Engineer: How does a small protein cover exposed aromatic rings while also satisfying the charges and backbone groups around them? That is the problem at this site on the KH-like domain of the GTPase Der from Nitratidesulfovibrio vulgaris.

The target sequence is: VRIPTGQLNRAMEEVITRHQPPVVRRVRPKFYYMTQAESQPPTFVLFVNDADRIQAPYAKYIEKSLRRLFGIEHAPMRVHFRSSH

The starting minibinder, 79 residues long, is: SDDDEFVKEQYIEELKDGTAAQVMVRNGNIEVGIFDLKKLKAKIYIVKSKKDVRKVRRILRKKKFYKGLKAFEKYLKEQ

Folding the sequences together gives this model.
């Protein structure tokens, strides 16, 4: 599966807006852009201000939300976060 | 509060050279993002000085991101 970039980024916006990431060390994680790096398995990369502030429960929420929105409920899927500079 | 991270407008485009570019206003600041989709790296420029304006304008022109450049010039006039 290859998902168009516009669809990816609208999905990211919806997911973050529905449930904001928690504040960590006085800073709320900021999400900039999402891309699909590979298609088998579908591998998504989210660019954020600081990947170390993305805690496991929130990363799981992101994964579950993307699975629902993209219809990838029962297949392998990978989600990675990358810090921006 | 949570609303302090307000994004007013943004323009985003995937470019021919394997990068994506974004021009936006966040909390009153013009921000420009350049995303290398092959190496999975990002650079964010926060525009605060005339030096920043010149650098970003050059980048946007070189990338031929004309919709972003037009938005950038509009945002500059609004500040």
């Amino acid at each position: 599966v290859r998902i168009p970039t516009g669809q990816l980024n609208r999905a990211m916006e919806e997911v973050i807006t529905r449930h904001q990431p928690p504040v960590v060390r006085r800073v709320r994680p900021k999400f900039y852009y999402m891309t699909q790096a590979e298609s088998q398995p579908p591998t998504f990369v989210l660019f954020v201000n600081d990947a170390d502030r993305i805690q496991a429960p929130y990363a799981k929420y992101i994964e579950k939300s993307l699975r629902r929105l993209f219809g990838i409920e029962h297949a392998p899927m990978r989600v990675h976060f990358r810090s921006s500079h | 509060s949570d609303d302090d991270e307000f994004v007013k407008e943004q323009y985003i485009e995937e470019l021919k050279d394997g990068t994506a570019a974004q021009v936006m206003v966040r909390n009153g600041n013009i921000e420009v993002g350049i995303f290398d989709l092959k190496k999975l790296k990002a650079k964010i420029y926060i525009v605060k000085s005339k030096k920043d304006v010149r650098k970003v304008r050059r980048i946007l022109r070189k990338k031929k991101f004309y919709k972003g450049l037009k938005a950038f010039e509009k945002y500059l006039k609004e500040q």

Analyst: Every gain, loss or tie we discuss, like every structure, is computed rather than measured. Each design is compared with the best so far, the incumbent.

Engineer: Does p.Phe35Tyr, in the binder's third strand, bring about stronger binding than the starting sequence offers?

Analyst: The start has no reliable pose, so Phe35 has no contacts to describe. Yes, far stronger binding is predicted, and this design becomes the incumbent. Tyr35 rests against target Tyr32, Tyr33 and Phe47. A ring with a polar tip may suit this aromatic patch, although no hydrogen bond appears to explain the gain.

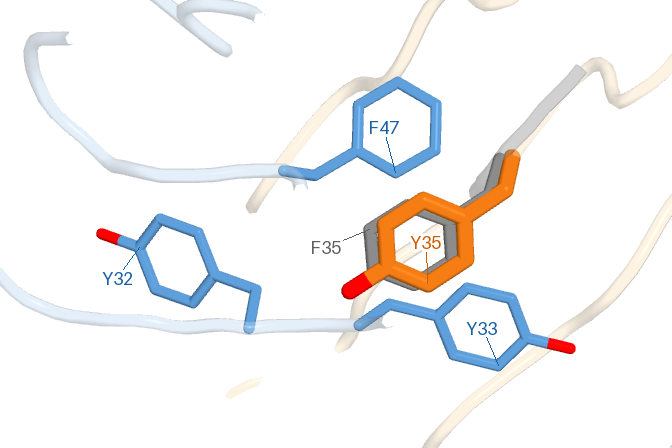
The p.Phe35Tyr site, with the old side chain gray, the new one orange, and target Tyr32, Tyr33 and Phe47 blue. Each close-up shows one of several predicted models, with close polar atoms joined by dashes; the text follows the consensus of the predictions, so the two can differ.

Engineer: Binder Ile12, in the first strand, touches target Asn9 and Tyr33. Estimate whether p.Ile12Leu improves, impairs or maintains binding.

Analyst: It likely maintains binding in the model, so the incumbent stays. Leucine meets the same partners, suggesting that either branching pattern fits.

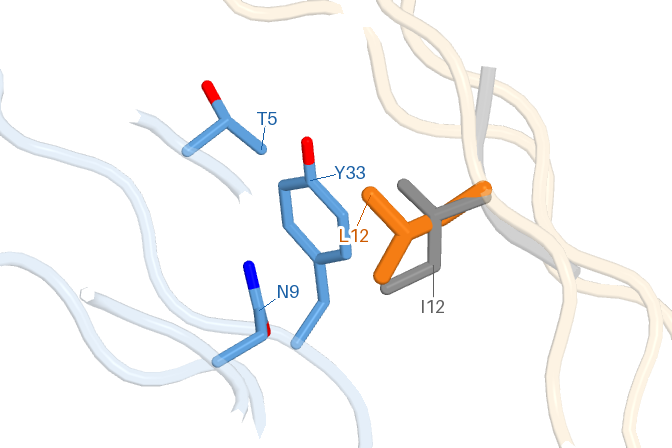
The p.Ile12Leu substitution beside target Thr5, Asn9 and Tyr33.

Engineer: What is the expected affinity change for p.Tyr35Leu, which removes the ring lying against target Tyr32, Tyr33 and Phe47?

Analyst: A large decrease, with no dependable pose. Hydrophobicity alone seems insufficient here, perhaps because leucine lacks tyrosine's reach and flat face.

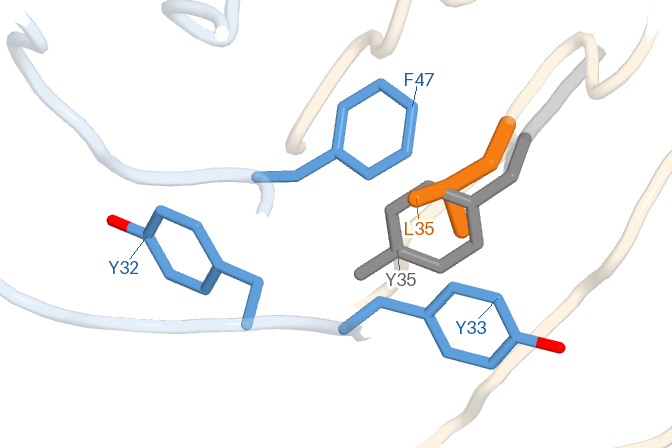
The p.Tyr35Leu substitution with target Tyr32, Tyr33 and Phe47.

Engineer: In the binder's loops, Glu5 touches target Arg28 and Leu37 touches target Thr35. With p.Glu5Asp and p.Leu37Lys together, is binding stronger or weaker?

Analyst: Weaker, by prediction. Asp5 contacts target Lys30 and hydrogen-bonds to the backbone of target Phe31, while its own backbone bonds to target Gln20. Lys37 only grazes target Tyr33 and Thr35. Losing leucine's packing may outweigh the new bonds, but neither substitution is isolated.

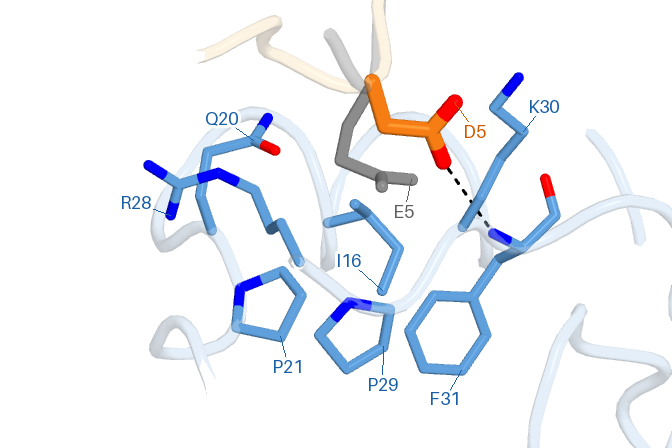
The p.Glu5Asp substitution among target Ile16, Gln20, Pro21 and Arg28 through Phe31.

Engineer: Back to binder Tyr35 on the aromatic patch: which direction does affinity move with p.Tyr35Ile?

Analyst: Downward, in the model. Ile35 keeps target Tyr33 and Phe47 but misses Tyr32. Binder Leu37 loses target Thr35, and binder Leu40 trades target Val45 for Arg82. The shorter, branched side chain seems to unsettle neighbouring packing as well.

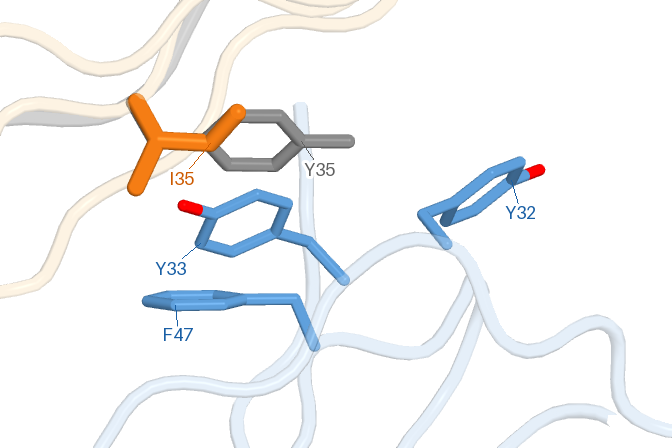
The p.Tyr35Ile substitution with target Tyr32, Tyr33 and Phe47.

Engineer: Imagine a binder differing from the incumbent only by p.Phe65Leu, at a loop position with no lasting target contact. How would its affinity compare?

Analyst: Lower affinity is predicted. Leu65 also stays off the target, while binder Leu37 gains contact with target Tyr33. The contacts don't explain the decline; phenylalanine might support the binder's own fold.

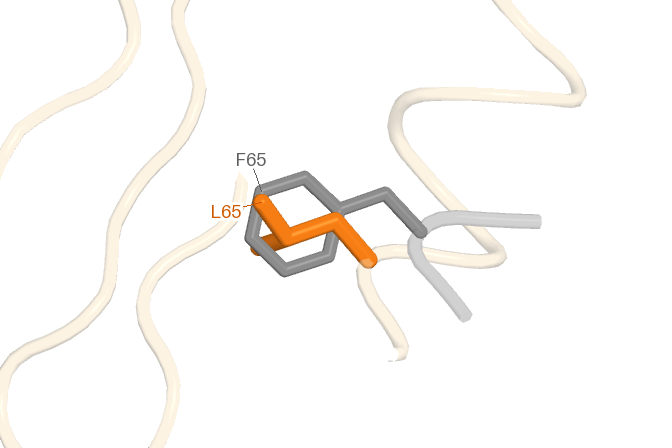
The p.Phe65Leu substitution, with no target residue near enough to draw.

Engineer: Binder Lys16 is another loop residue without a regular target partner. Does p.Lys16Glu bring about stronger binding?

Analyst: No, predicted binding weakens. Glu16 finds no partner either, so any effect of reversing the charge is presumably indirect.

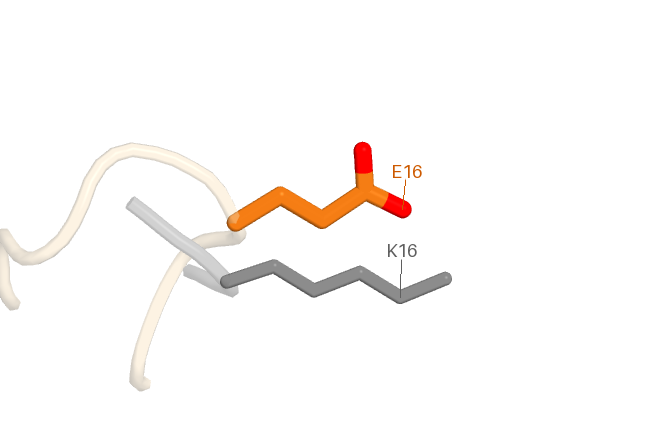
The p.Lys16Glu substitution, with no target residue in drawing range.

Engineer: Binder Ala42, in the fourth strand, touches target Phe47 and Ser84, and binder Tyr35 covers the aromatic patch. Does combining p.Tyr35Leu with p.Ala42Leu improve, impair or maintain binding?

Analyst: It is expected to impair binding greatly, and no credible pose emerges. Since p.Tyr35Leu does that alone, we learn only that Leu42 fails to rescue it.

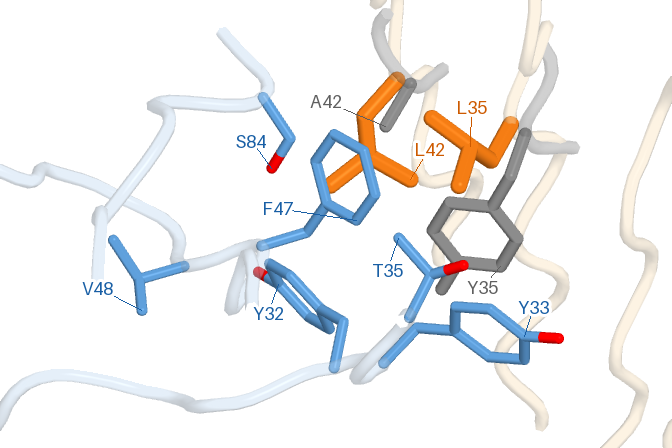
The p.Tyr35Leu and p.Ala42Leu variant laid onto the earlier pose, with target Tyr32, Tyr33, Thr35, Phe47, Val48 and Ser84.

Engineer: Binder Glu14, in the first strand, lies against target Thr5 and hydrogen-bonds to both it and target Tyr33. What affinity change is expected for p.Glu14Val?

Analyst: A large decrease, with the pose left uncertain. Valine's side chain cannot accept hydrogen bonds, so the result suggests that those bonds help position the binder.

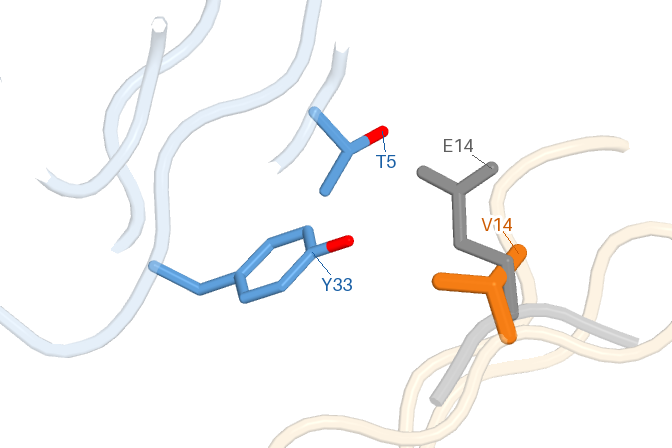
The p.Glu14Val variant laid onto the earlier pose, beside target Thr5 and Tyr33.

Engineer: With p.Tyr35Arg, a long, positive side chain replaces the ring on the aromatic patch. Pick the word for its binding: stronger or weaker?

Analyst: Weaker, as modelled, and in a different pose. Arg35 forms a salt bridge with target Glu13, lies against it and target Tyr32, and hydrogen-bonds to target Asn9 and the Tyr32 backbone. These polar links apparently cannot replace the aromatic fit, and Tyr35 stays.

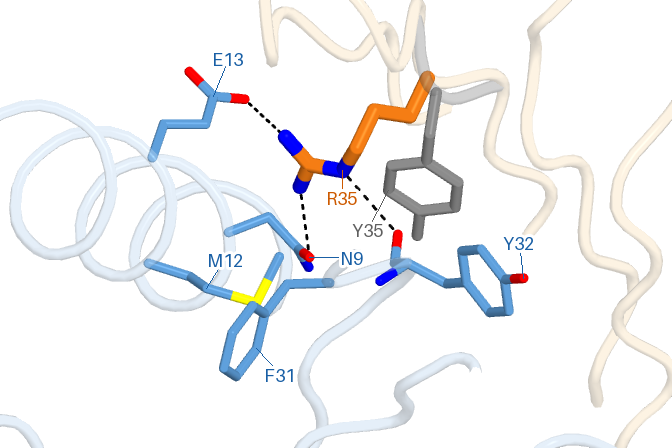
The p.Tyr35Arg site with the old binder laid onto the new pose, showing target Asn9, Met12, Glu13, Phe31 and Tyr32.

Engineer: Binder Asp2, in a loop, forms a salt bridge with target Arg28, while binder Ala42 meets target Phe47 and Ser84. Which way does affinity move with p.Asp2Leu plus p.Ala42Glu?

Analyst: Sharply downward in the prediction, leaving no trustworthy pose. One substitution removes a charge pair and the other puts a charge beside a nonpolar ring. Either or both could be responsible.

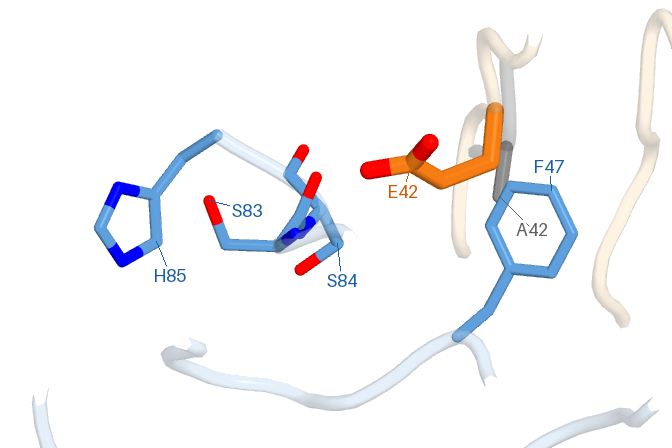
The p.Ala42Glu substitution with target Phe47, Ser83, Ser84 and His85.

Engineer: Suppose the only difference is p.Ala42Gln, at that same spot against target Phe47 and Ser84. How would affinity compare?

Analyst: Computed affinity is roughly unchanged, so Ala42 is kept. Gln42 touches target Phe47 and Ser83 and hydrogen-bonds to the backbone of target Val48. There seems to be room for a longer neutral side chain, but an added bond need not bring a net gain.

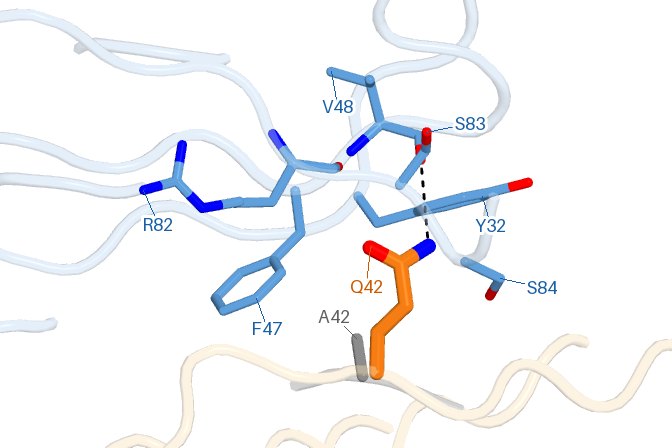
The p.Ala42Gln substitution among target Tyr32, Phe47, Val48 and Arg82 through Ser84.

Engineer: Binder Leu40, in the fourth strand, nestles against target Ala37, Val45 and Phe47. Does p.Leu40Lys strengthen binding?

Analyst: No, predicted binding weakens greatly, and the binder cannot be placed with confidence. Those partners are nonpolar, so burying a charge among them is probably costly.

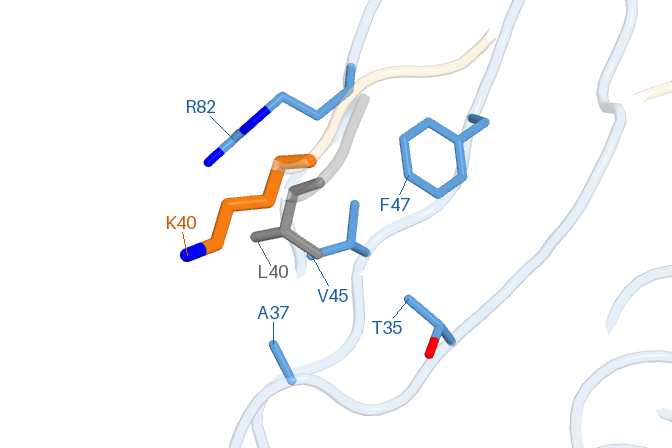
The p.Leu40Lys variant laid onto the earlier pose, with target Thr35, Ala37, Val45, Phe47 and Arg82.

Engineer: Estimate what p.Leu40His does to binding, replacing the same leucine on that nonpolar surface.

Analyst: The prediction is severe impairment, again without a settled pose. Histidine is often neutral, so charge may be only part of the problem. Both replacements are more polar than leucine and differently shaped.

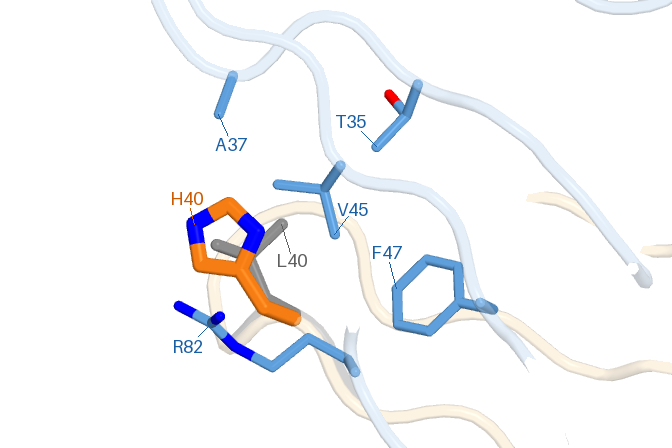
The p.Leu40His variant laid onto the earlier pose, with target Thr35, Ala37, Val45, Phe47 and Arg82.

Engineer: Binder Arg26, in the second strand, lies along target Lys30 and hydrogen-bonds to the backbone of target Phe31. What is the expected affinity change for p.Arg26Lys?

Analyst: A large decrease, and no reliable pose. The charge is conserved, so arginine's reach and flat, hydrogen-donating guanidinium group are probably what matter.

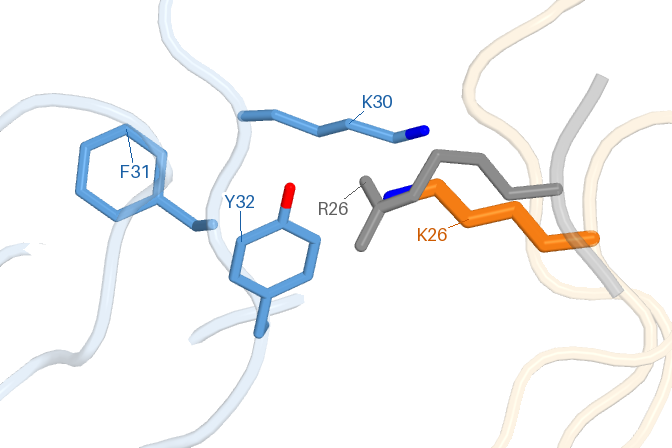
The p.Arg26Lys substitution beside target Lys30, Phe31 and Tyr32.

Engineer: Binder Leu37 touches target Thr35. Is binding stronger or weaker with p.Leu37Arg?

Analyst: Weaker, as computed. Arg37 leans on target Tyr33 instead, and binder Ile12 loses target Asn9. Together with the earlier design containing Lys37, this suggests that a compact nonpolar side chain fits better than a long, positive one.

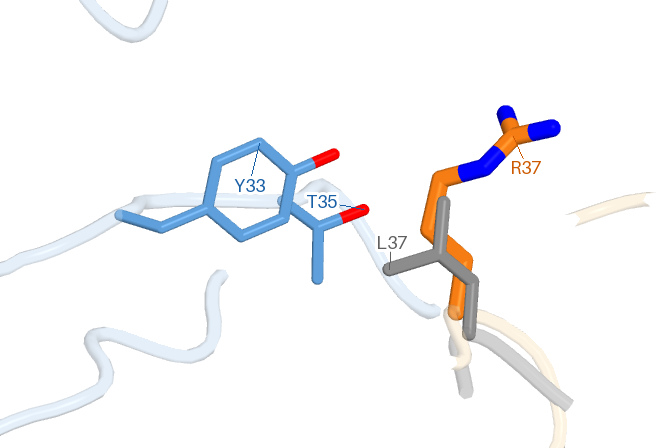
The p.Leu37Arg substitution with target Tyr33 and Thr35.

Engineer: Binder Glu78, in the second helix, has no persistent target contact. Which direction does affinity move with p.Glu78Gln?

Analyst: Upward, by prediction, and the new incumbent carries Gln78 alongside Tyr35. Gln78 has no regular target partner either, though binder Leu40 gains contact with target Arg82. Removing a negative charge may help indirectly, but the contacts don't show how.

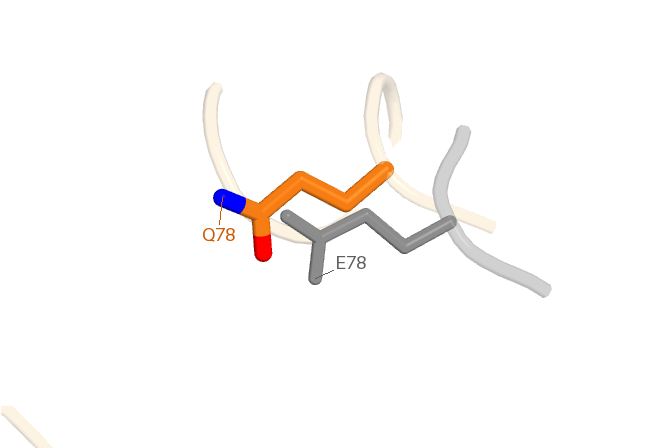
The p.Glu78Gln substitution, with no target residue close enough to show.

Engineer: Binder Phe6, in a loop, touches target Thr17. Imagine changing this incumbent only by p.Phe6Val. How would affinity compare?

Analyst: Comparable affinity is predicted, and Phe6 stays. Val6 makes no lasting target contact, and binder Leu40 no longer rests against target Arg82. Neither contact seems essential, which also casts doubt on the latter as the reason for the previous gain.

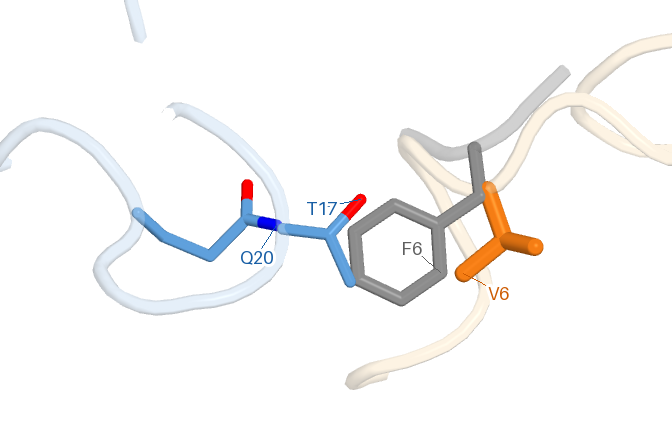
The p.Phe6Val substitution near target Thr17 and Gln20.

Engineer: In this incumbent, Glu5 touches target Gln20, while Val56, in the binder's first helix, has no stable target contact. Do p.Glu5Asn and p.Val56Ile together bring about stronger binding?

Analyst: Yes, stronger binding is predicted, and both are kept. Asn5 touches target Ile16 and hydrogen-bonds to target Gln20 and the backbones of target Pro29 and Phe31. Binder Asp4 gains packing and a salt bridge with target Arg28, while Ile56 stays off the interface. A short amide that both donates and accepts hydrogen bonds plausibly suits this exposed backbone, but Ile56 could help the fold, so credit cannot be assigned.

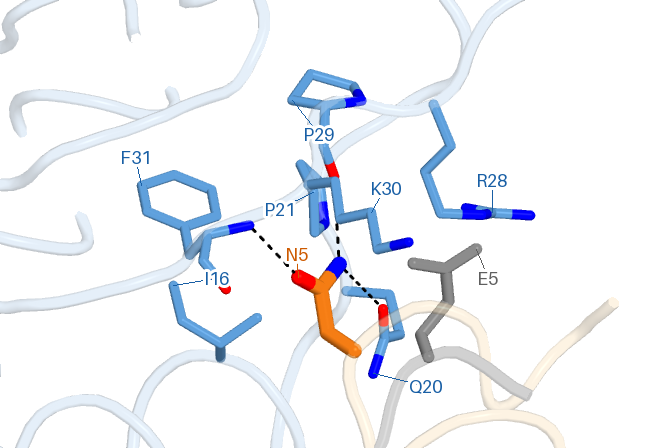
The p.Glu5Asn substitution among target Ile16, Gln20, Pro21 and Arg28 through Phe31.

Engineer: Which design is best overall?

Analyst: The one carrying p.Glu5Asn, p.Phe35Tyr, p.Val56Ile and p.Glu78Gln. It has a confidently modelled interface and far stronger predicted binding than the start.

Its sequence is: SDDDNFVKEQYIEELKDGTAAQVMVRNGNIEVGIYDLKKLKAKIYIVKSKKDVRKIRRILRKKKFYKGLKAFEKYLKQQ

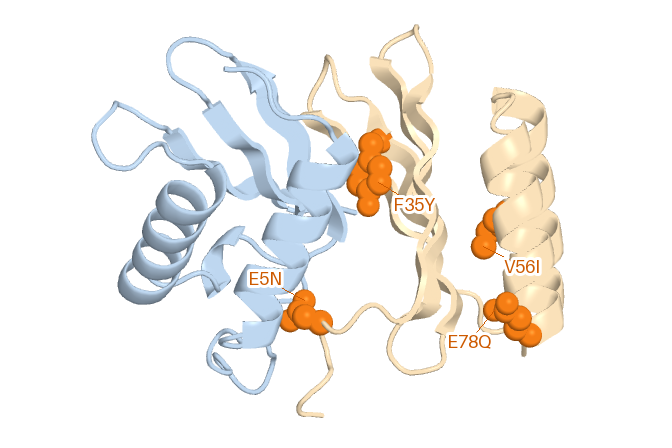
The whole final complex, with the target pale blue, the binder pale orange, and side chains that differ from the start as orange spheres.

Engineer: What does this target want from a binder?

Analyst: The predictions favor an aromatic and aliphatic centre. Binder position 35 prefers tyrosine, which in the final complex meets target Tyr33 and Phe47. Leucine suits position 40, against target Val45 and Phe47, and position 37, against target Tyr33 and Thr35.

Around that centre, they favor well-placed polar groups: binder Glu14 for target Thr5 and Tyr33, and binder Arg26 for the target's Phe31 backbone. Binder Asn5 also bonds to that backbone, though its benefit is seen only together with Ile56. At the edge, binder Ala42 and Ile44 pair backbone to backbone with target His85. The binder tolerates leucine at 12, valine at 6 and glutamine at 42.

They argue against phenylalanine, leucine, isoleucine or arginine at binder position 35, lysine or histidine at 40, long positive side chains at 37, valine at 14, and even lysine at 26. Away from the interface, they favor keeping binder Lys16 and Phe65 and choosing glutamine at 78.